User: The binder covers a mostly helical surface of SarZ, an HTH-type transcriptional regulator from Bacteroidales. What does that surface offer?

Target: MDEKCKKLGNPNDDIGYLIWRVTKYWQRGKHKLLDEFGLTTAQLELLGAICHMSSHNIEATQIALSQETEIDPMTTSTVLRNLQKKGLISRRESTTDTRARIVELTDDGSELFAKAITKVKEGQDLLFENIDKEQLKQQLQLLLQEMDRLTKINNNN

Starting binder: MDFSNMSDEDFAEAKRLLEIIVEGPPDDPEVKRARRELRRILRNAGISTSQFIRYMAYKMYQMLF

Predicted complex (target, then binder):
């Protein structure tokens, strides 16, 4: 028991802890940058997903948006209602399924999204000013590839 | 989004005009002029201003997310 506790050491040496801390700071930093636009991180992510699907001629239903963002359906529904109330999105009837509503950015939504993303990029450019961004990107990409490989092995059993 | 009817110079100018629109207050005469000029460039290429804004914002979003 005591020997296990003594082996925990400096948490900054644990890759799992570092990933968790970096993710937490990353999300907190984006939240702070988005406050001036009245947007949460979840709102920005859903605006981005709507843009993605529109750019690829994919119908942006609430279910598709929840899947794309990995935000749970209840939260997705709440966030979309708030975005619509703000005039940043609108909905229309699907031509292929009359029970489905397709979410689209309004012109105001597109412009606010552009302003917010520009601010986020400025913050990230400052963050990475003293970091080898290309080396970090390469290692993160390798990690994602390995995580995907292990997931596929588990699914094919 | 098909930009094949747009020269590299027109694309760079469209991007610069969008930066003015995004960074400036909506009532600023410079922003208003930038919107008019952007619309003209994009119309000549068969692209709506809304489509261009969404595309450019999404491309930036992909780099961040």
């Amino acid at each position: 028991m005591d020997e296990k506790c003594k082996k925990l050491g400096n948490p900054n040496d644990d890759i799992g802890y570092l990933i968790w801390r970096v993710t937490k700071y990353w999300q907190r930093g984006k939240h702070k940058l988005l406050d001036e636009f009245g947007l949460t991180t979840a709102q920005l992510e859903l605006l981005g997903a709507i843009c993605h699907m529109s750019s690829h001629n994919i119908e942006a239903t609430q279910i598709a948006l929840s899947q794309e963002t990995e935000i749970d359906p209840m939260t997705t529904s709440t966030v979309l209602r708030n975005l619509q109330k703000k005039g940043l999105i609108s909905r229309r009837e699907s031509t292929t399924d009359t029970r489905a509503r397709i979410v689209e950015l309004t012109d105001d939504g597109s412009e606010l999204f552009a302003k917010a993303i520009t601010k986020v990029k400025e913050g990230q450019d400052l963050l990475f000013e003293n970091i080898d961004k290309e080396q970090l990107k390469q290692q993160l990409q390798l990690l994602l590839q390995e995580m995907d490989r292990l997931t596929k092995i588990n699914n094919n059993n | 989004m098909d930009f094949s009817n747009m020269s590299d110079e027109d694309f760079a100018e469209a991007k610069r005009l969008l930066e003015i629109i995004v960074e400036g207050p909506p009532d600023d005469p410079e922003v208003k002029r930038a919107r008019r000029e952007l619309r003209r460039i994009l119309r000549n290429a068969g692209i709506s201003t809304s489509q261009f804004i969404r595309y450019m914002a999404y491309k930036m979003y992909q780099m961040l997310f």

Reply: The target presents a largely nonpolar patch around Gly48, Phe113, Ala114, Ile117 and Val120, bordered by polar residues such as Glu45, Ser110 and Lys121. The binder lays its third helix along it, with further contacts from Val22 in its first helix and Arg35 in its second. All structures and binding effects here are computed predictions, not measurements. Each variant is compared with the template, the best design so far.

User: What happens with leucine in place of the binder's Ala57 and arginine in place of Tyr61? Ala57 rests on target Phe113 and Ala114, and Tyr61 on Gly48, Phe113 and Ile117.

Reply: The calculation disfavors this variant and finds no reliable binding arrangement. Leucine may crowd a tight spot, or arginine may bring charge into a nonpolar one.

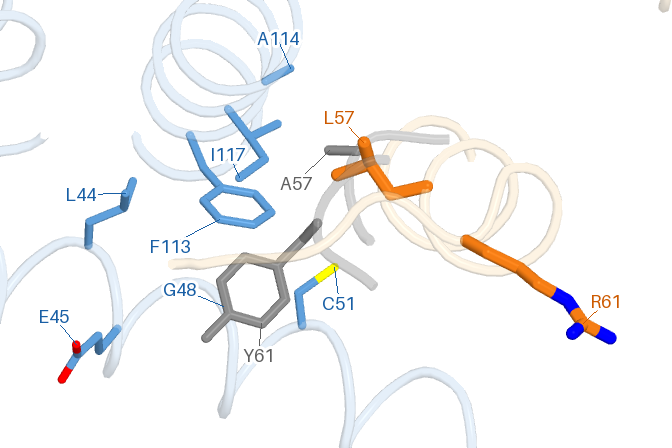
Leucine in place of Ala57 and arginine in place of Tyr61 near target Phe113 and Ile117, with old side chains gray, new ones orange and target residues blue. Only one of the repeated predictions is pictured each time, with dashes for its possible hydrogen bonds; some don't hold up in repeat predictions, and the text doesn't count them.

User: How about leucine in place of Ile21, phenylalanine in place of Met63 and glutamine in place of Leu64? Ile21 grazes target Glu111 and Lys115, Met63 grazes Lys121, and Leu64 lies against Ile117, Val120, Lys121 and Gln124.

Reply: It scores below the template, with its placement uncertain. Leu64 has the most packing to lose, so the polar glutamine is a suspect, though not a proven one.

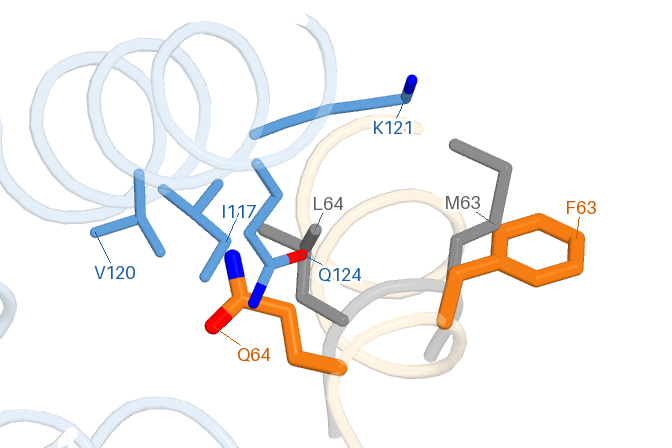
Glutamine in place of Leu64 and phenylalanine in place of Met63, with target Ile117, Val120 and Lys121.

User: And lysine in place of both Ala57 and Leu64, which cover target Phe113 and Val120 respectively?

Reply: This is expected to be a much weaker binder, and no dependable complex emerges. Burying charges against nonpolar surface is probably costly, and target Lys121 may repel Lys64.

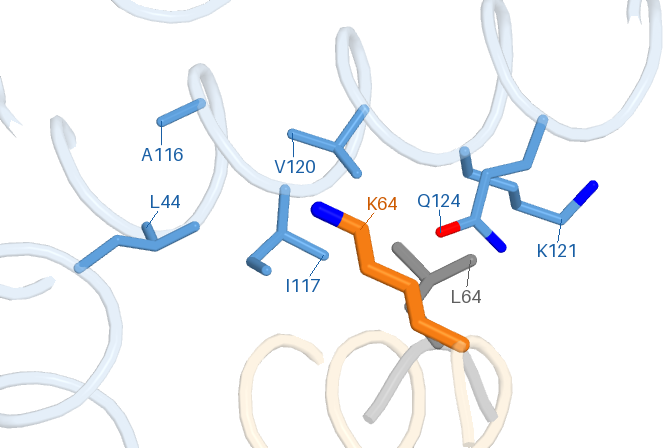
Lysine in place of Leu64 near target Ile117, Val120 and Lys121, with the variant laid onto the template's pose.

User: The binder's Ser50 hydrogen-bonds to target Asp107. What does asparagine in its place do?

Reply: It scores about level with the template, which stays. Asn50 bonds to both Asp107 and Ser110 of the target. The added bond may only repay the cost of shedding water.

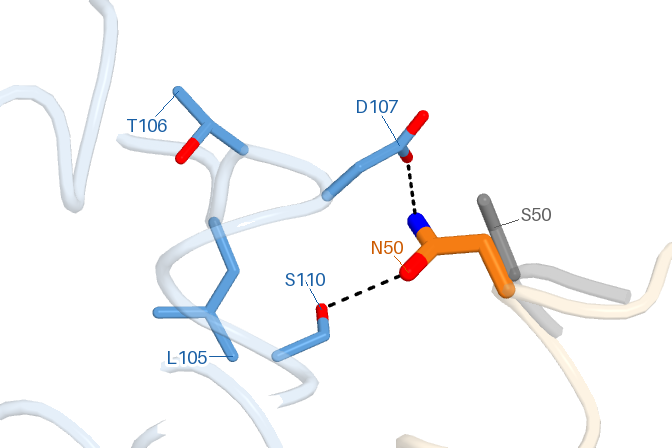
Asparagine in place of Ser50, with target Asp107 and Ser110.

User: Take threonine in place of Val22 and tyrosine in place of Leu64. Val22 sits against target Ala114, Lys115 and Thr118, and Leu64 against the patch around Val120.

Reply: The pair is disfavored by the calculation, which cannot place the binder with confidence. Threonine adds polarity to a packing site, and tyrosine may be too bulky. Either could be responsible.

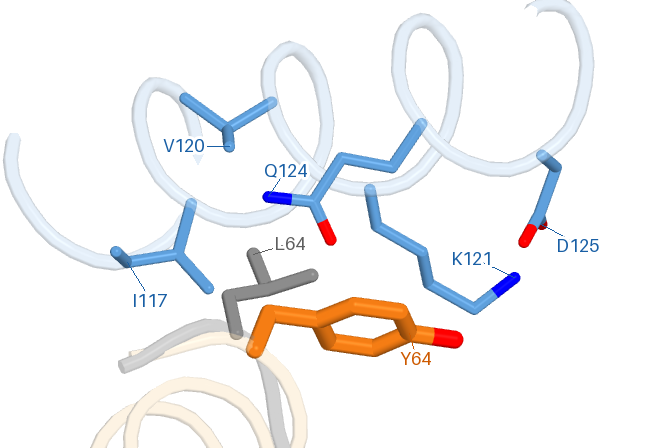
Tyrosine in place of Leu64, with target Ile117, Val120 and Gln124.

User: What about valine in place of Met60, which touches target Ile117, Thr118 and Lys121?

Reply: The variant scores above the template and replaces it. Val60 keeps Ile117 and Lys121 but gives up Thr118, while the binder's Tyr58 gains target His56. A shorter, less flexible side chain may let the helix settle more comfortably.

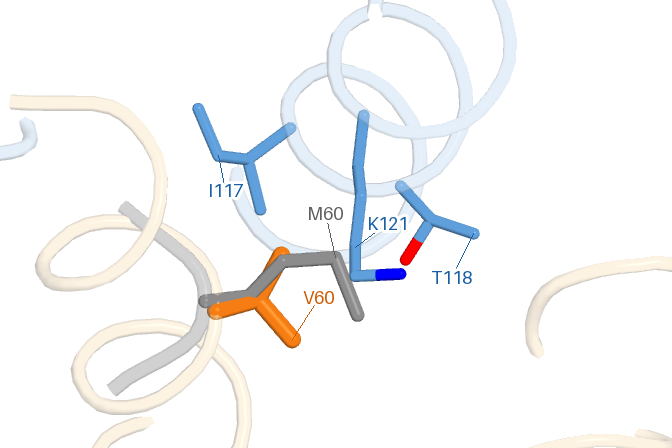
Valine in place of Met60, with target Ile117, Thr118 and Lys121.

User: Suppose we have phenylalanine in place of Tyr61, glutamine in place of Met63 and glutamate in place of Leu64. Tyr61 and Leu64 flank target Ile117, and Met63 now leans on Lys121.

Reply: That scores far below the template and yields no trustworthy pose. Glutamate beside the target's nonpolar Ile117 and Val120 is a plausible cause, but the mutations are not separated.

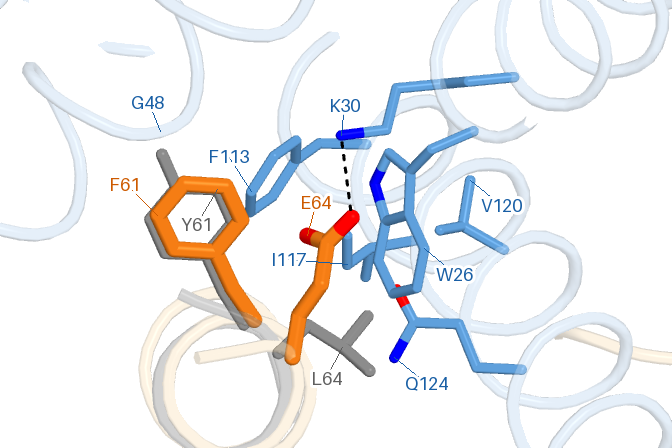
Glutamate in place of Leu64 and phenylalanine in place of Tyr61, with target Phe113, Ile117 and Val120.

User: What if asparagine in place of Ser50 comes with glutamine in place of Arg54? Ser50 bonds to target Asp107, while Arg54 touches Cys51, Leu105 and Ser110 and bonds to that serine.

Reply: The calculation favors this pair, and both join the template. Asn50 bonds to the target's Leu105 backbone and Ser110. Gln54 retains Cys51, Leu105 and the Ser110 bond, though binder Tyr58 loses target His56. Asparagine alone made little difference earlier, so the gain probably comes from glutamine or the pairing, with compact amides suiting this polar edge.

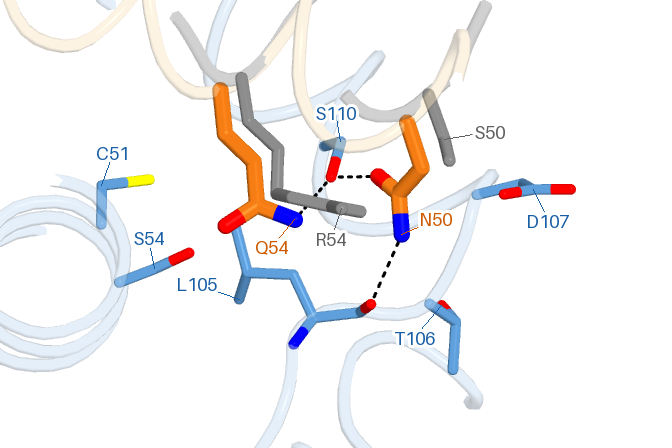
Glutamine in place of Arg54 and asparagine in place of Ser50, with target Cys51, Leu105 and Ser110.

User: Consider leucine in place of Phe3, lysine in place of Ser48 and phenylalanine in place of Tyr61. The first two are loop residues without lasting target contact, while Tyr61 now touches target Leu44, Gly48, Phe113 and Ile117.

Reply: The result is expected to be a weaker binder. Phe61 no longer reaches Leu44, and binder Asn50 loses its bond to target Ser110 while settling against Asp107. The ring's shorter reach may matter. The loop residues still make no steady contact, but could affect the binder's shape.

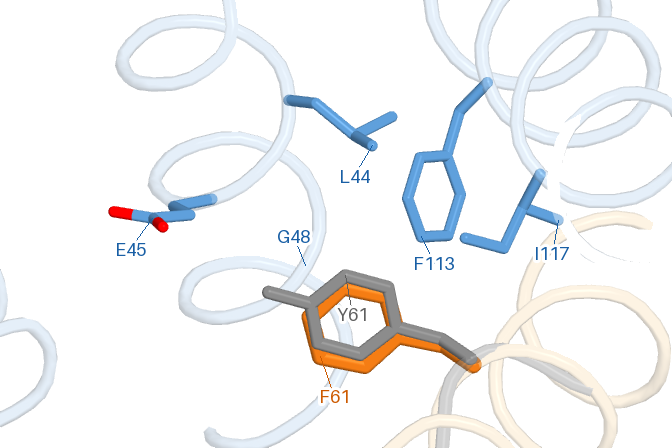
Phenylalanine in place of Tyr61, with target Leu44, Gly48, Phe113 and Ile117.

User: How does alanine in place of Val22 fare, given the valine's packing on target Ala114, Lys115 and Thr118?

Reply: It scores below the template. Ala22 only brushes those residues, and binder Leu64 loses target Ile117. New hydrogen bonds, from the binder's backbone to target Lys115 and from Gln54 to target Ser54, apparently do not make up for the lost packing.

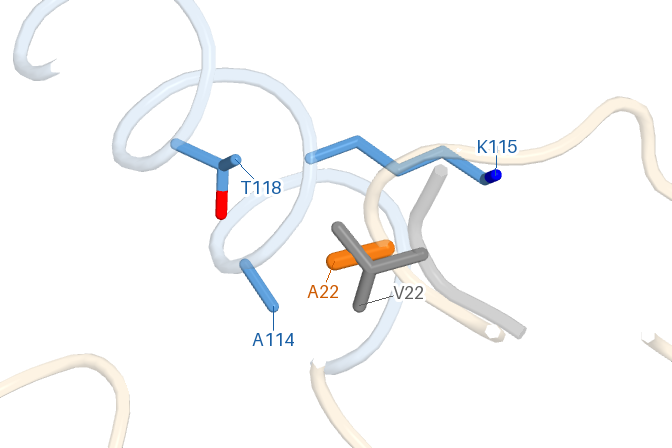
Alanine in place of Val22, with target Ala114, Lys115 and Thr118.

User: And histidine in place of that same Val22, with arginine in place of Asn50, which bonds to the target's Leu105 backbone and Ser110?

Reply: The calculation strongly disfavors them. His22 keeps only Lys115. Arg50 holds the backbone bond, touches target Thr106 and forms a salt bridge with Asp107, but loses Ser110. Binder Ile53 also gains target Glu111. The new contacts seem not to offset a poorer fit at one or both sites.

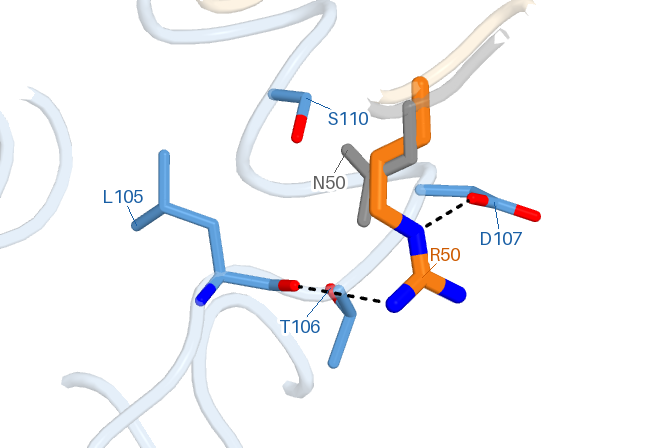
Arginine in place of Asn50, with target Leu105, Asp107 and Ser110.

User: What about phenylalanine in place of Ile53 and leucine in place of Gln54? Ile53 rests on target Ser110, while Gln54 bonds to it and touches Cys51 and Leu105.

Reply: A much weaker binder is expected, with no well-defined position on the target. Leucine cannot make glutamine's hydrogen bond, and the phenylalanine ring may not fit.

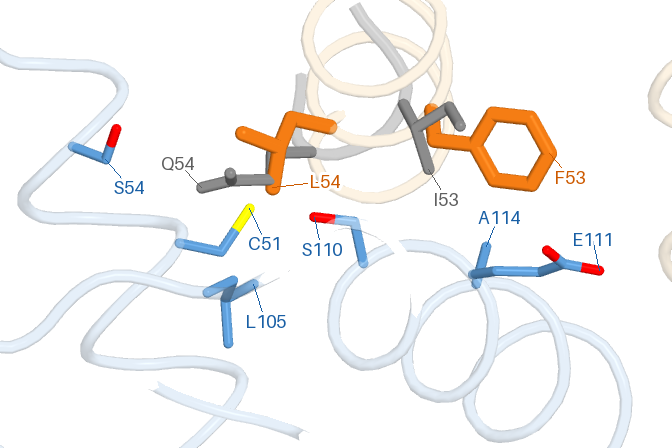
Leucine in place of Gln54 and phenylalanine in place of Ile53, with target Cys51, Leu105 and Ser110.

User: Now take glutamate in place of Met63 and valine in place of Leu64. Met63 lies along target Lys121, and Leu64 meets Ile117, Val120, Lys121 and Gln124.

Reply: This variant is favored by the calculation and becomes the template. Glu63 still lies along Lys121 and adds a salt bridge to it. Val64 keeps the leucine's partners except Gln124. Pairing the charge while keeping the neighboring patch under a nonpolar side chain probably helps, though neither mutation is tested alone.

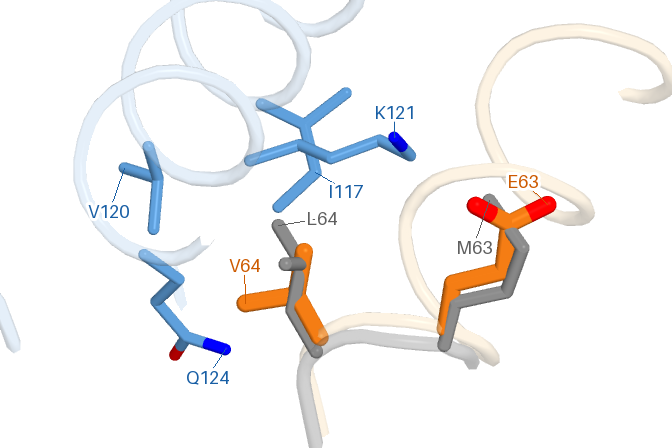
Valine in place of Leu64 and glutamate in place of Met63, with target Ile117, Val120 and Lys121.

User: What comes of threonine in place of Glu23, tryptophan in place of Tyr61 and histidine in place of Phe65? Glu23 sits near the like-charged target Glu122. Tyr61 covers Gly48, Phe113 and Ile117, and the terminal Phe65 touches Lys30, Leu44 and Ile117.

Reply: The variant is expected to be a stronger binder, and all three carry forward. Thr23 only skims Glu122, without the charge conflict. Trp61 keeps the tyrosine's partners and extends to target Leu44 and Glu45. His65 trades packing for a hydrogen bond to Glu45. Reduced repulsion, broader coverage and the new bond could each contribute.

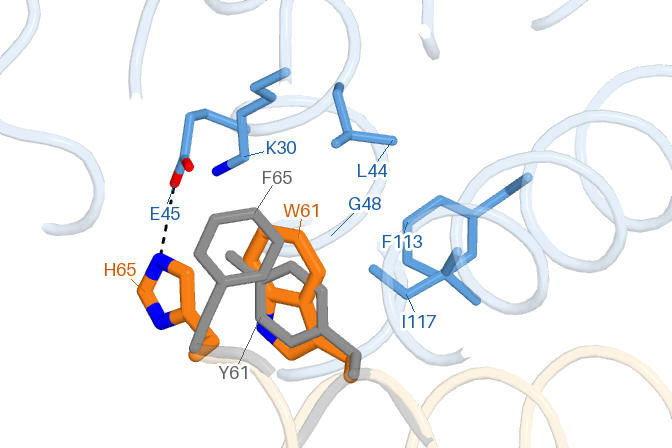
Tryptophan in place of Tyr61 and histidine in place of Phe65, with target Leu44, Glu45, Phe113 and Ile117.

User: The binder's Glu19, Arg40 and Phe52 have no persistent target contact. What happens with tyrosine, alanine and leucine in their respective places?

Reply: The variant scores far below the template. Tyr19 just grazes target Glu122, the other two stay out of contact, and binder Ile21 loses target Glu111. These small shifts do not explain the drop, which may reflect a disturbed binder fold.

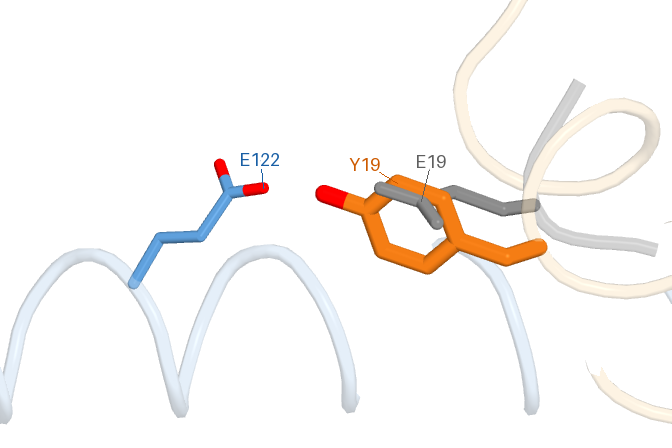
Tyrosine in place of Glu19, with target Glu122.

User: How about proline in place of Ala57, which sits on target Phe113 and Ala114, and phenylalanine in place of His65, which bonds to Glu45?

Reply: This is heavily disfavored by the calculation, and the binding arrangement is unresolved. Proline probably distorts the main binding helix, and phenylalanine cannot supply the bond to Glu45.

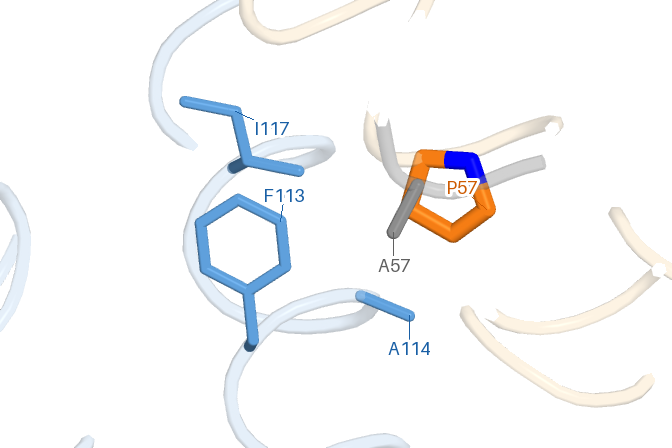
Proline in place of Ala57, with target Phe113, Ala114 and Ile117.

User: And alanine in place of Val22 with leucine in place of Lys59? Val22 still meets target Ala114, Lys115 and Thr118, while Lys59 has no regular partner there.

Reply: It scores about the same, so the template is kept. Ala22 again makes only glancing contact, and Leu59 stays clear of the target. Leucine or the changed template may offset alanine's earlier cost, but the contacts do not show how.

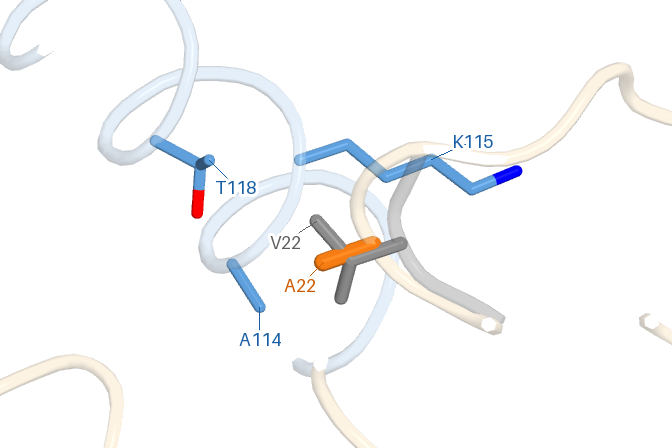
Alanine in place of Val22, with target Ala114, Lys115 and Thr118.

User: Which design is best overall, and what does this target want?

Reply: The best carries Thr23, Asn50, Gln54, Val60, Trp61, Glu63, Val64 and His65. It scores far above the starting binder, with a confidently predicted interface.

Final binder: MDFSNMSDEDFAEAKRLLEIIVTGPPDDPEVKRARRELRRILRNAGISTNQFIQYMAYKVWQEVH

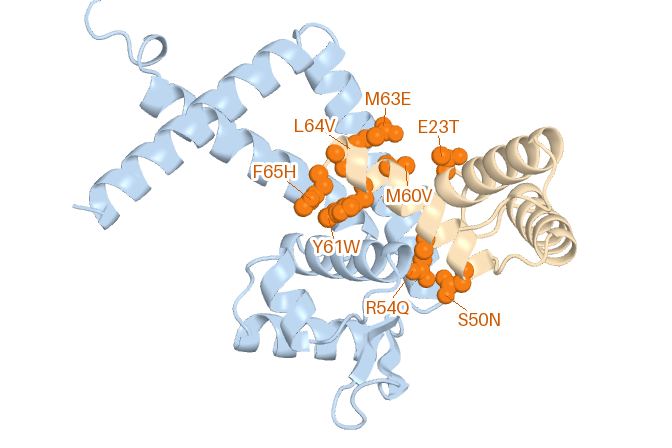
The final complex, with the target pale blue, the binder pale orange and side chains that differ from the start as orange spheres.

The predictions favor a third helix with nonpolar side chains of the right size: small Ala57 against target Phe113 and Ala114, compact Val60 and Val64 around Ile117, and broad Trp61 spanning Leu44 to Phe113. The binder's Ile53, Tyr58 and, less decisively, Val22 add packing alongside.

At the edges they favor matched polar partners: amides at binder positions 50 and 54 for target Ser110, Glu63 for Lys121, His65 for Glu45 and neutral Thr23 near Glu122, with Arg35 still paired to Glu111.

They argue against charge at binder positions 57, 61 and 64, bulk or proline at 57, polar groups at 64, and assuming that residues away from the interface are free to change. Most of this evidence comes from combined mutations, so the patterns are firmer than any single residue's role.